The target was a DUF982 domain-containing protein from an unclassified Mesorhizobium, and the sequence shown may be one domain of it. The site spanned helices, strands and loops, including the C-terminal tail. The binder was a nanobody, which has three variable loops, CDR1 to CDR3.

Target sequence: MNVLGHEISDQTIDAALRWFPPERSFTFNDFQLALTRCGCPREVSDRAADRILQKARKAGTHVYSGGRWKRAKVRAL

Starting nanobody: QVQLQESGGGLVQAGGSLRLSCAASGRTDYIYTVGWFRKAPGKEREFVAAIKIISGKIYYADSVKGRFAFSRDNAKNTVYLQMNSLKPEDTAVYYCVAISYDAFRLRSSDVYDYWGQGTQVTVSS

Predicted starting complex, target first:
Amino acid sequence: MNVLGHEISDQTIDAALRWFPPERSFTFNDFQLALTRCGCPREVSDRAADRILQKARKAGTHVYSGGRWKRAKVRAL
Amino acid sequence: QVQLQESGGGLVQAGGSLRLSCAASGRTDYIYTVGWFRKAPGKEREFVAAIKIISGKIYYADSVKGRFAFSRDNAKNTVYLQMNSLKPEDTAVYYCVAISYDAFRLRSSDVYDYWGQGTQVTVSS
């Protein structure tokens, strides 16, 4: 993923998504910090976090409610 | 906390077909990607196919496109790999794999947390 001229690897994105267990809700800032800790440059971390979480919501893997993000449950394989 | 059990492997002649099954048990309500990898002697683990559970999108390795078909039975928490037009090069141990997040790198073996024990597929010439 390229954000404002910075390449953010899929490995960094996958690592940040793993930071939170499926049952744990998190805030946008929690995710932004995790993304930085996994290698995303700080100066683009806000925009990168927003793009990743919006993509996750569109994909149906995450929901946003009451200022917090969490993983959506899957009914069956 | 997720267990994967493969079945359906065996010996088959080239041009033949097999259907692999993978039954999932345990905490499956957060499994977002399920797939198949294979390992042949002297080769690294190779991506075969995967499904993103929520979207239903299926991904195949180029070497199996048009010959292998991924399917699922939601009522049984089971996925299948229909393998048609089998070649000796398809000989391998086939592993069912799963992860609890929507991985960007679904073709990389290292992103999968859960692995079955494997089922042997042998394709004779």

Residues were numbered sequentially along each chain, without an antibody scheme. All structures and effects on binding came from computational prediction, not from laboratory testing. Each variant made one replacement in the template, meaning the best design so far, and was compared with it.

## Variant 1: position 100

With Ser100 to Asp in CDR3, predicted binding came out about equal to the template's. Both residues hydrogen-bonded to target Arg71 through their backbone, a contact that needs no particular side chain. The added negative charge formed no salt bridge with that arginine, and Ser100 stayed.

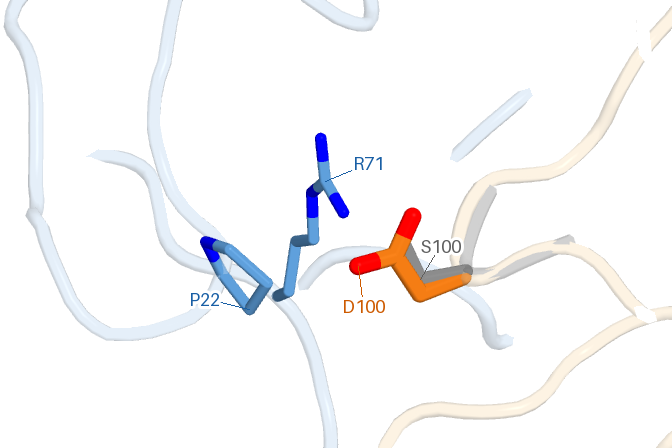
Ser100 to Asp near target Pro22 and Arg71, with the old side chain gray, the new one orange and target residues blue. These views use one predicted model apiece and draw its polar contacts as dashes; the description keeps to bonds found in a majority of the models.

## Variant 2: position 30

The predicted outcome of Tyr30 to Phe in CDR1 was essentially no change in engagement of the target. Either ring lay against target Pro22, Arg71, Ala72 and Lys73. Since the two differ only by a hydroxyl, the ring appeared to supply whatever this side chain contributed. The template kept Tyr30.

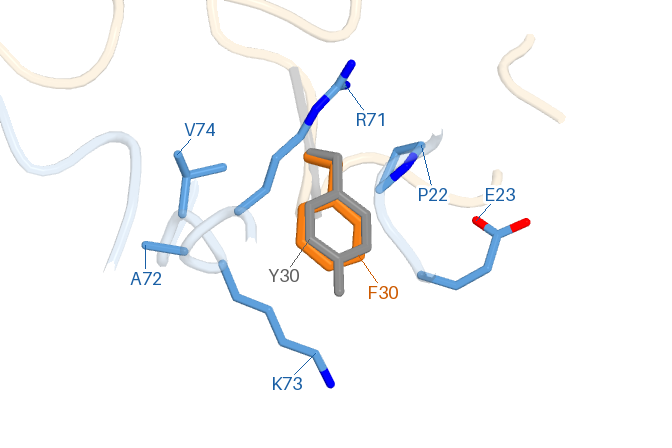
Tyr30 to Phe among target Pro22, Arg71, Ala72 and Lys73.

## Variant 3: position 54

Changing Ile54 to Tyr in CDR2 gave what was predicted to be a worse binder, and Ile54 remained. The isoleucine had fitted against target Gly60, Thr61 and Val74. The variant could not be placed reliably on the target, so its contacts were unknown, but a long aromatic side chain may have been too bulky here.

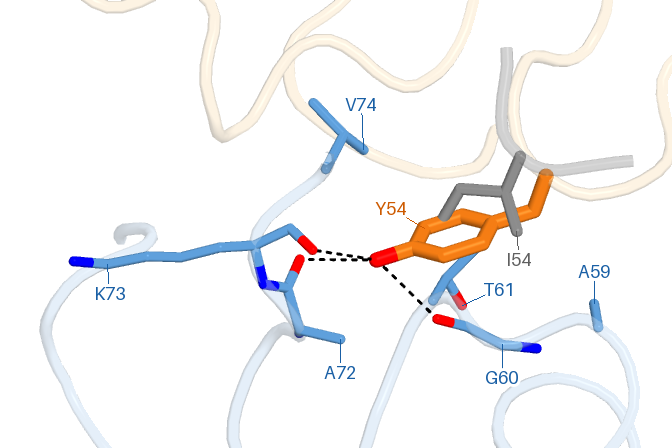
Ile54 to Tyr near target Gly60, Thr61 and Val74.

## Variant 4: position 32

For Tyr32 to Phe in CDR1, predicted affinity was compromised. The tyrosine had hydrogen-bonded to the backbone of target Thr61 and Ala72 while resting against Thr61, Arg71 and Val74. Phenylalanine, which lacks the hydroxyl, yielded no trustworthy complex and was dropped. Perhaps a ring could be accommodated here only when those bonds compensated for its bulk.

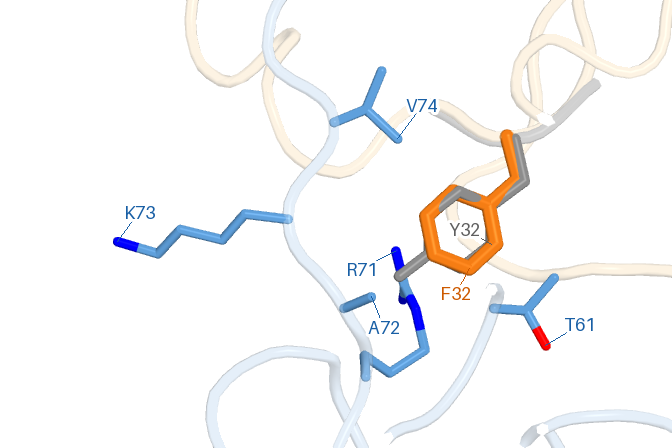
Tyr32 to Phe near target Thr61, Arg71, Ala72 and Val74.

## Variant 5: position 53

With Ile53 to Leu in CDR2, modelled binding came out weaker than the template's. Both isomers touched target Leu77, and the binder even gained contacts elsewhere, including one from Val79 to that leucine. The contacts therefore did not explain the loss, although isoleucine's branching near the backbone may have suited the loop better. Ile53 was retained.

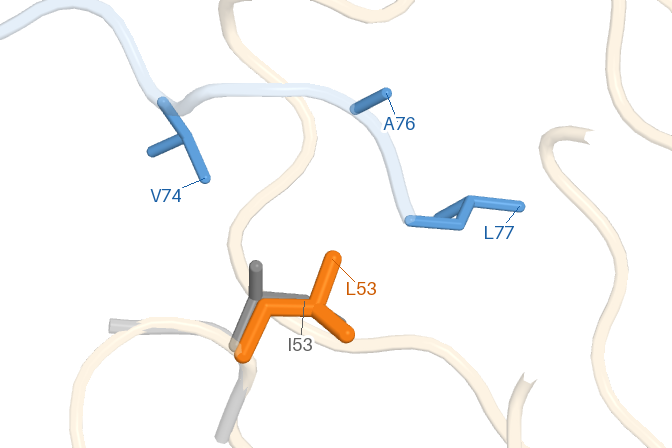
Ile53 to Leu beside target Val74, Ala76 and Leu77.

## Variant 6: position 31

The computed outcome of Ile31 to Tyr in CDR1 was a large loss of engagement, and the replacement was discarded. Ile31 was one of several binder residues, including Ala24, Val34 and Ile53, gathered around the target's terminal Leu77. No dependable binding arrangement emerged with tyrosine, whose ring plausibly crowded the space that this leucine occupied.

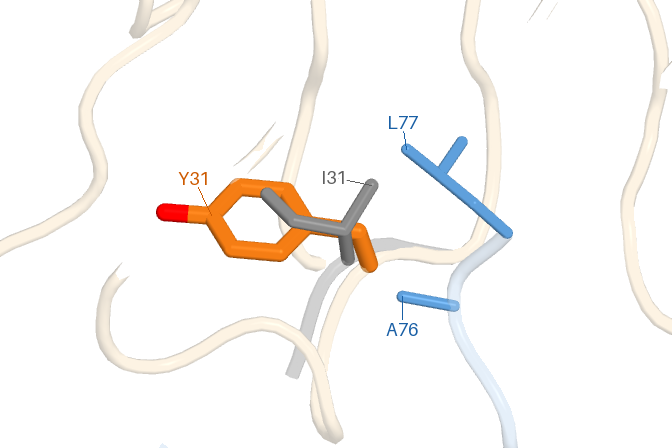
Ile31 to Tyr beside target Ala76 and Leu77.

## Variant 7: position 32

Changing Tyr32 to Ile gave what was predicted to be a far better binder, and this became the template. Isoleucine gave up both of tyrosine's hydrogen bonds but still touched target Thr61 and Arg71. Nearby, binder Tyr30 gained a backbone hydrogen bond to target Arg71, binder Asp29 formed a salt bridge with target Lys73, and binder Ile53 reached target Val74.

The tyrosine's bonds were thus dispensable. Read alongside the phenylalanine variant, this suggested that a compact hydrophobic side chain let the loop settle against the target better than either ring did.

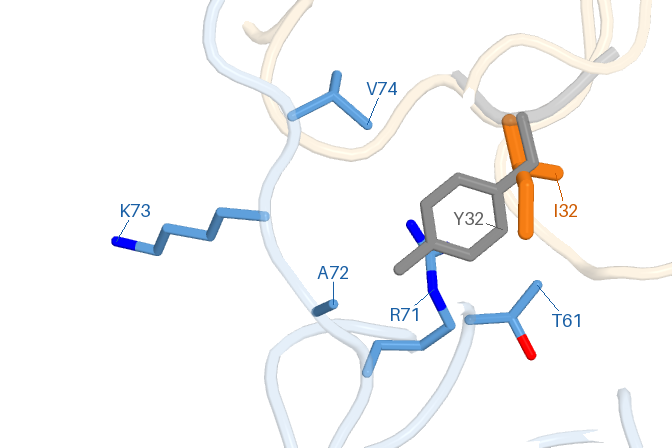
Tyr32 to Ile near target Thr61, Arg71, Ala72 and Val74.

## Variant 8: position 31

For Ile31 to Thr, predicted affinity was severely compromised, so Ile31 stayed. Threonine still touched target Leu77, but it was smaller and brought a hydroxyl to a hydrophobic cluster, probably making a poorer partner. Farther away, binder Tyr101 left target Pro21 and Pro22 and met Leu17, hinting at a wider shift in the interface.

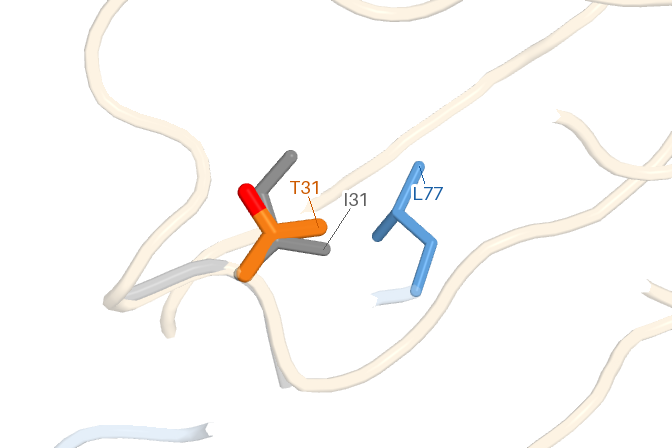
Ile31 to Thr beside target Leu77.

## Variant 9: position 100

With Ser100 to Tyr, predicted binding came out far weaker than the template's. The backbone bond to target Arg71 survived and the new ring reached target Pro22. However, binder Tyr101 lost its contacts with target Pro21 and Pro22, and binder Ile54 lost target Gly60. Where the small aspartate had been tolerated, tyrosine seemed to displace its neighbor. Ser100 was kept.

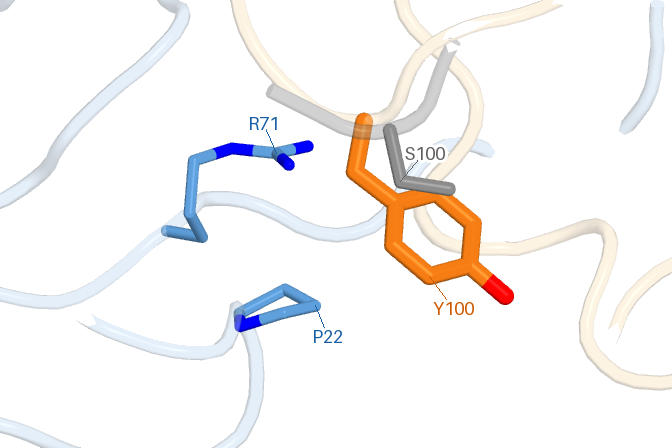
Ser100 to Tyr near target Pro22 and Arg71.

## Variant 10: position 99

The modelled outcome of Ile99 to Val in CDR3 was no appreciable change in engagement. Both side chains only grazed target Arg18, so removing one carbon presumably mattered little at the interface. The template kept Ile99.

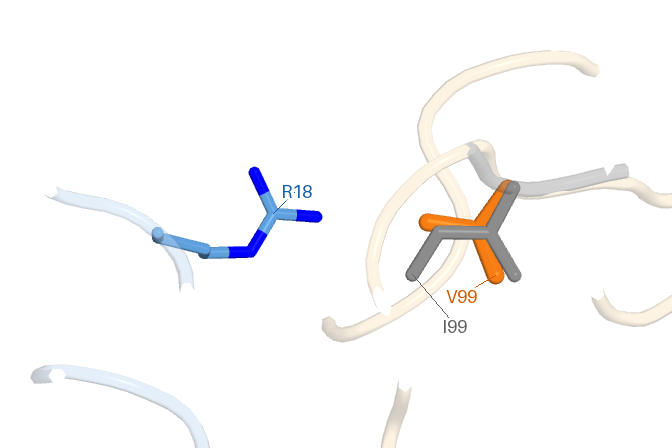
Ile99 to Val near target Arg18.

## Variant 11: position 102

Changing Asp102 to Phe in CDR3 gave what was predicted to be a better binder, which became the template. Aspartate had made only glancing contact with target Asp14, Leu17 and Thr61. Phenylalanine settled against target Leu17, Lys55, Ala56, Ala59 and Thr61, while binder Phe104 also gained Leu17 and Lys55.

This patch offered mostly nonpolar surface, since even lysine has a hydrocarbon stem. The gain likely came from covering it, and perhaps from removing a negative charge near target Asp14.

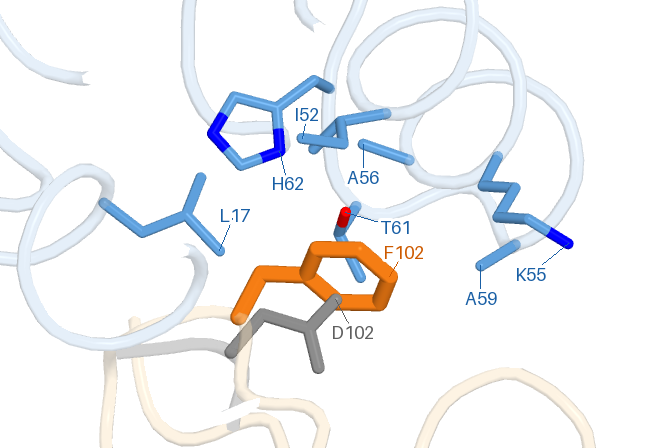
Asp102 to Phe among target Leu17, Lys55, Ala56, Ala59 and Thr61.

## Variant 12: position 103

For Ala103 to Ser in CDR3, predicted affinity was improved, and the serine joined the template. Alanine had scarcely reached target Asp14, whereas serine hydrogen-bonded to it. Binder Phe104 and Arg105 lost their backbone bonds to that aspartate, and Phe104 exchanged target Leu17 for Met1. A small hydroxyl suits a carboxylate well, and the trade appeared favorable overall.

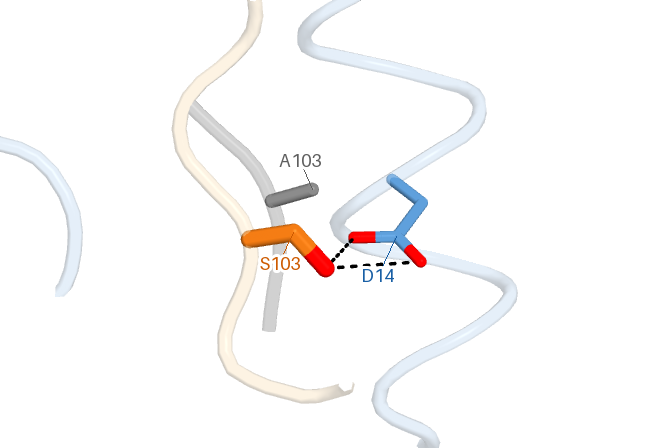
Ala103 to Ser beside target Asp14.

## Variant 13: position 29

With Asp29 to Lys in CDR1, computed binding came out about equal to the template's. A salt bridge with target Lys73 gave way to two positive charges close together, while the backbone-to-backbone hydrogen bond with target Val74 persisted. Tolerance of this reversal suggested that the salt bridge contributed little, as is common for charges exposed to water. Asp29 remained.

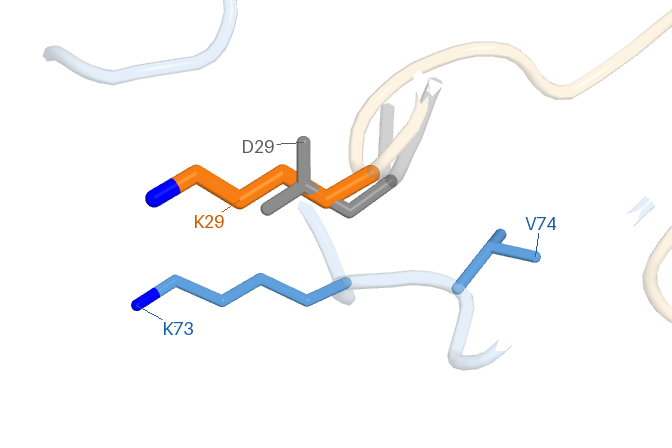
Asp29 to Lys near target Lys73 and Val74.

## Variant 14: position 104

The predicted outcome of Phe104 to Tyr in CDR3 was a loss of engagement. The ring still met target Asp10, Ile13 and Lys55 but no longer Met1, and binder Phe102 lost target Lys55. The added hydroxyl found no hydrogen-bonding partner on the target and may have nudged both rings out of place. Phe104 stayed.

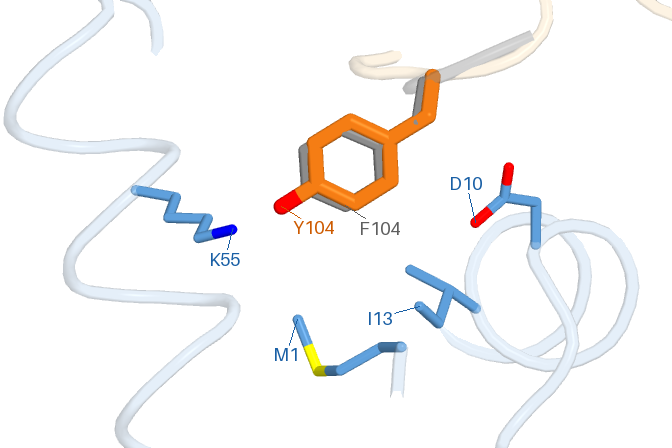
Phe104 to Tyr among target Met1, Asp10, Ile13 and Lys55.

## Variant 15: position 32

Changing Ile32 to Asn gave what was predicted to be a worse binder, and it was set aside. Isoleucine had rested against target Thr61, whereas the polar asparagine only brushed Thr61 and Arg71. Binder Phe102 also lost target Lys55 and Ala59, and binder Phe104 lost target Asp10. Hydrophobic contact here may have helped to support CDR3.

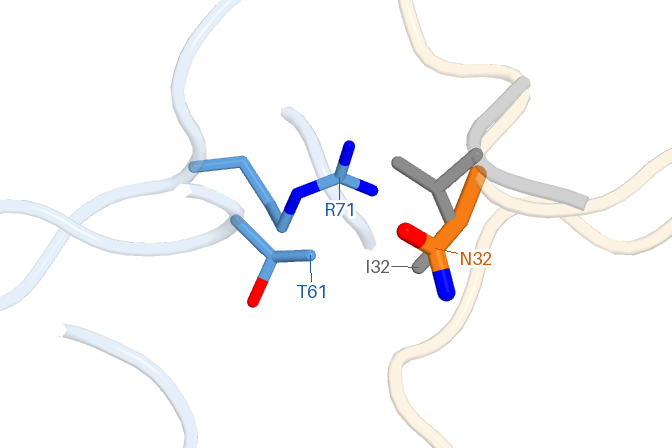
Ile32 to Asn near target Thr61 and Arg71.

## Variant 16: position 32

For Ile32 to Gly, modelled affinity was compromised, so Ile32 remained. Without a side chain, the position lost target Thr61 and hardly reached Arg71. Isoleucine's advantage over tyrosine was therefore unlikely to reflect smaller size alone. Across all five residues tried, the position seemed to prefer a medium-sized hydrophobic group.

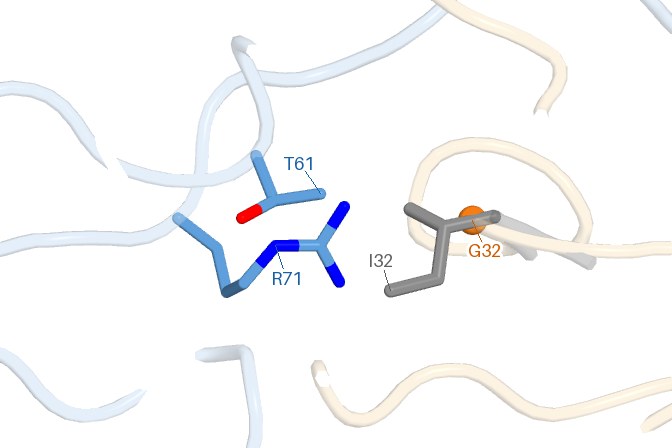
Ile32 to Gly near target Thr61 and Arg71.

## Variant 17: position 102

With Phe102 to Ile, predicted binding came out weaker than the template's. Isoleucine kept target Leu17, Ala56 and Thr61 and added His62, but gave up Lys55 and Ala59. Binder Phe104 lost target Met1, though it regained its backbone bond to Asp14. A broad ring apparently covered this patch better than a branched chain, and Phe102 was retained.

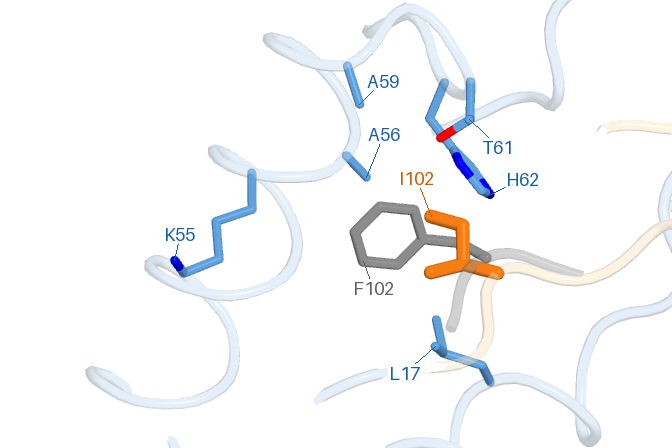
Phe102 to Ile among target Leu17, Lys55, Ala56, Ala59, Thr61 and His62.

## Variant 18: position 31

The computed outcome of Ile31 to Leu was little or no change in engagement, and the template kept Ile31. Leucine maintained contact with target Leu77, although binder Ala24 lost that residue and binder Arg72 lost its hydrogen bonds to the backbone of target Ala76 and Leu77. Given the tyrosine and threonine results, size and hydrophobicity seemed more important here than branching.

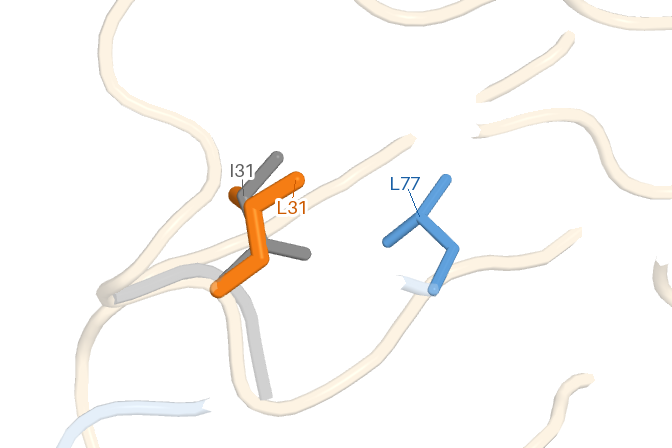
Ile31 to Leu beside target Leu77.

## Variant 19: position 101

Changing Tyr101 to His in CDR3 gave what was predicted to be a worse binder, so Tyr101 stayed. Tyrosine had spanned target Leu17, Arg18, Pro21 and Pro22, but histidine kept only Arg18. The binder's Phe102 and Phe104 lost contacts too. The smaller, more polar ring probably could not cover both the helix and the adjoining prolines.

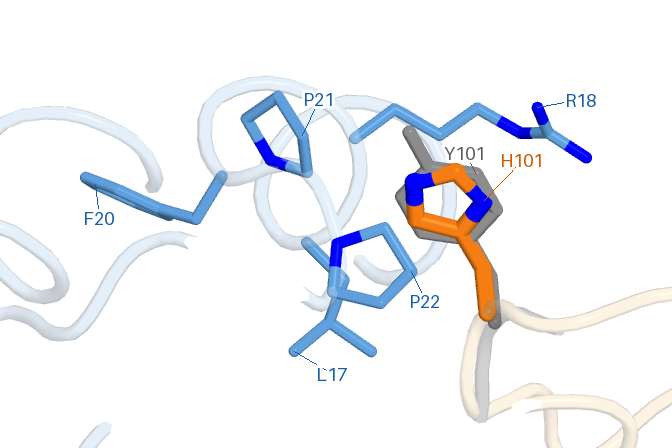
Tyr101 to His among target Leu17, Arg18, Pro21 and Pro22.

## The final design and its lessons

The best design was variant 12, which carried Tyr32 to Ile, Asp102 to Phe and Ala103 to Ser. It was predicted to bind far better than the starting nanobody, with a confidently modelled interface.

Final nanobody: QVQLQESGGGLVQAGGSLRLSCAASGRTDYIITVGWFRKAPGKEREFVAAIKIISGKIYYADSVKGRFAFSRDNAKNTVYLQMNSLKPEDTAVYYCVAISYFSFRLRSSDVYDYWGQGTQVTVSS

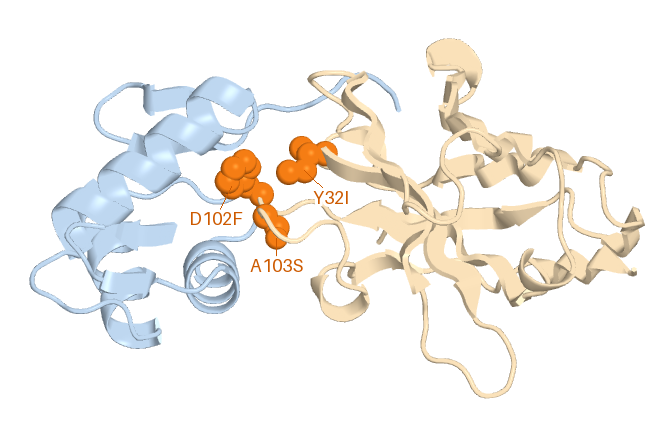
The whole final complex, with the target pale blue, the binder pale orange and side chains that differ from the start as orange spheres.

Around the target's tail and Thr61, the predictions favored medium-sized aliphatic side chains on the binder: Ile or Leu at 31, and Ile at 32, 53 and 54. Binder framework residues Arg72, Asn74 and Asn77 also hydrogen-bonded to the tail's backbone, although these were never varied.

Along the target's helices, the predictions favored aromatic rings in CDR3: Tyr101 spanning target Leu17 and the prolines, Phe102 on the patch around Ala56, and Phe104 against Ile13. Target Asp14 suited a small hydrogen-bond donor, binder Ser103. The untested salt bridges from binder Arg105 to target Asp14 and from binder Asp113 to target Arg18 completed this region.

Binder positions 29, 30 and 99 tolerated the replacements tried. The predictions disfavored aromatic bulk at 31, 32, 54 and 100, small polar residues at 31 and 32, and glycine at 32. They also went against Leu at 53, His at 101, Asp or Ile at 102 and Tyr at 104. Overall, they favored hydrophobic side chains closely matched in size and shape to each patch of the target.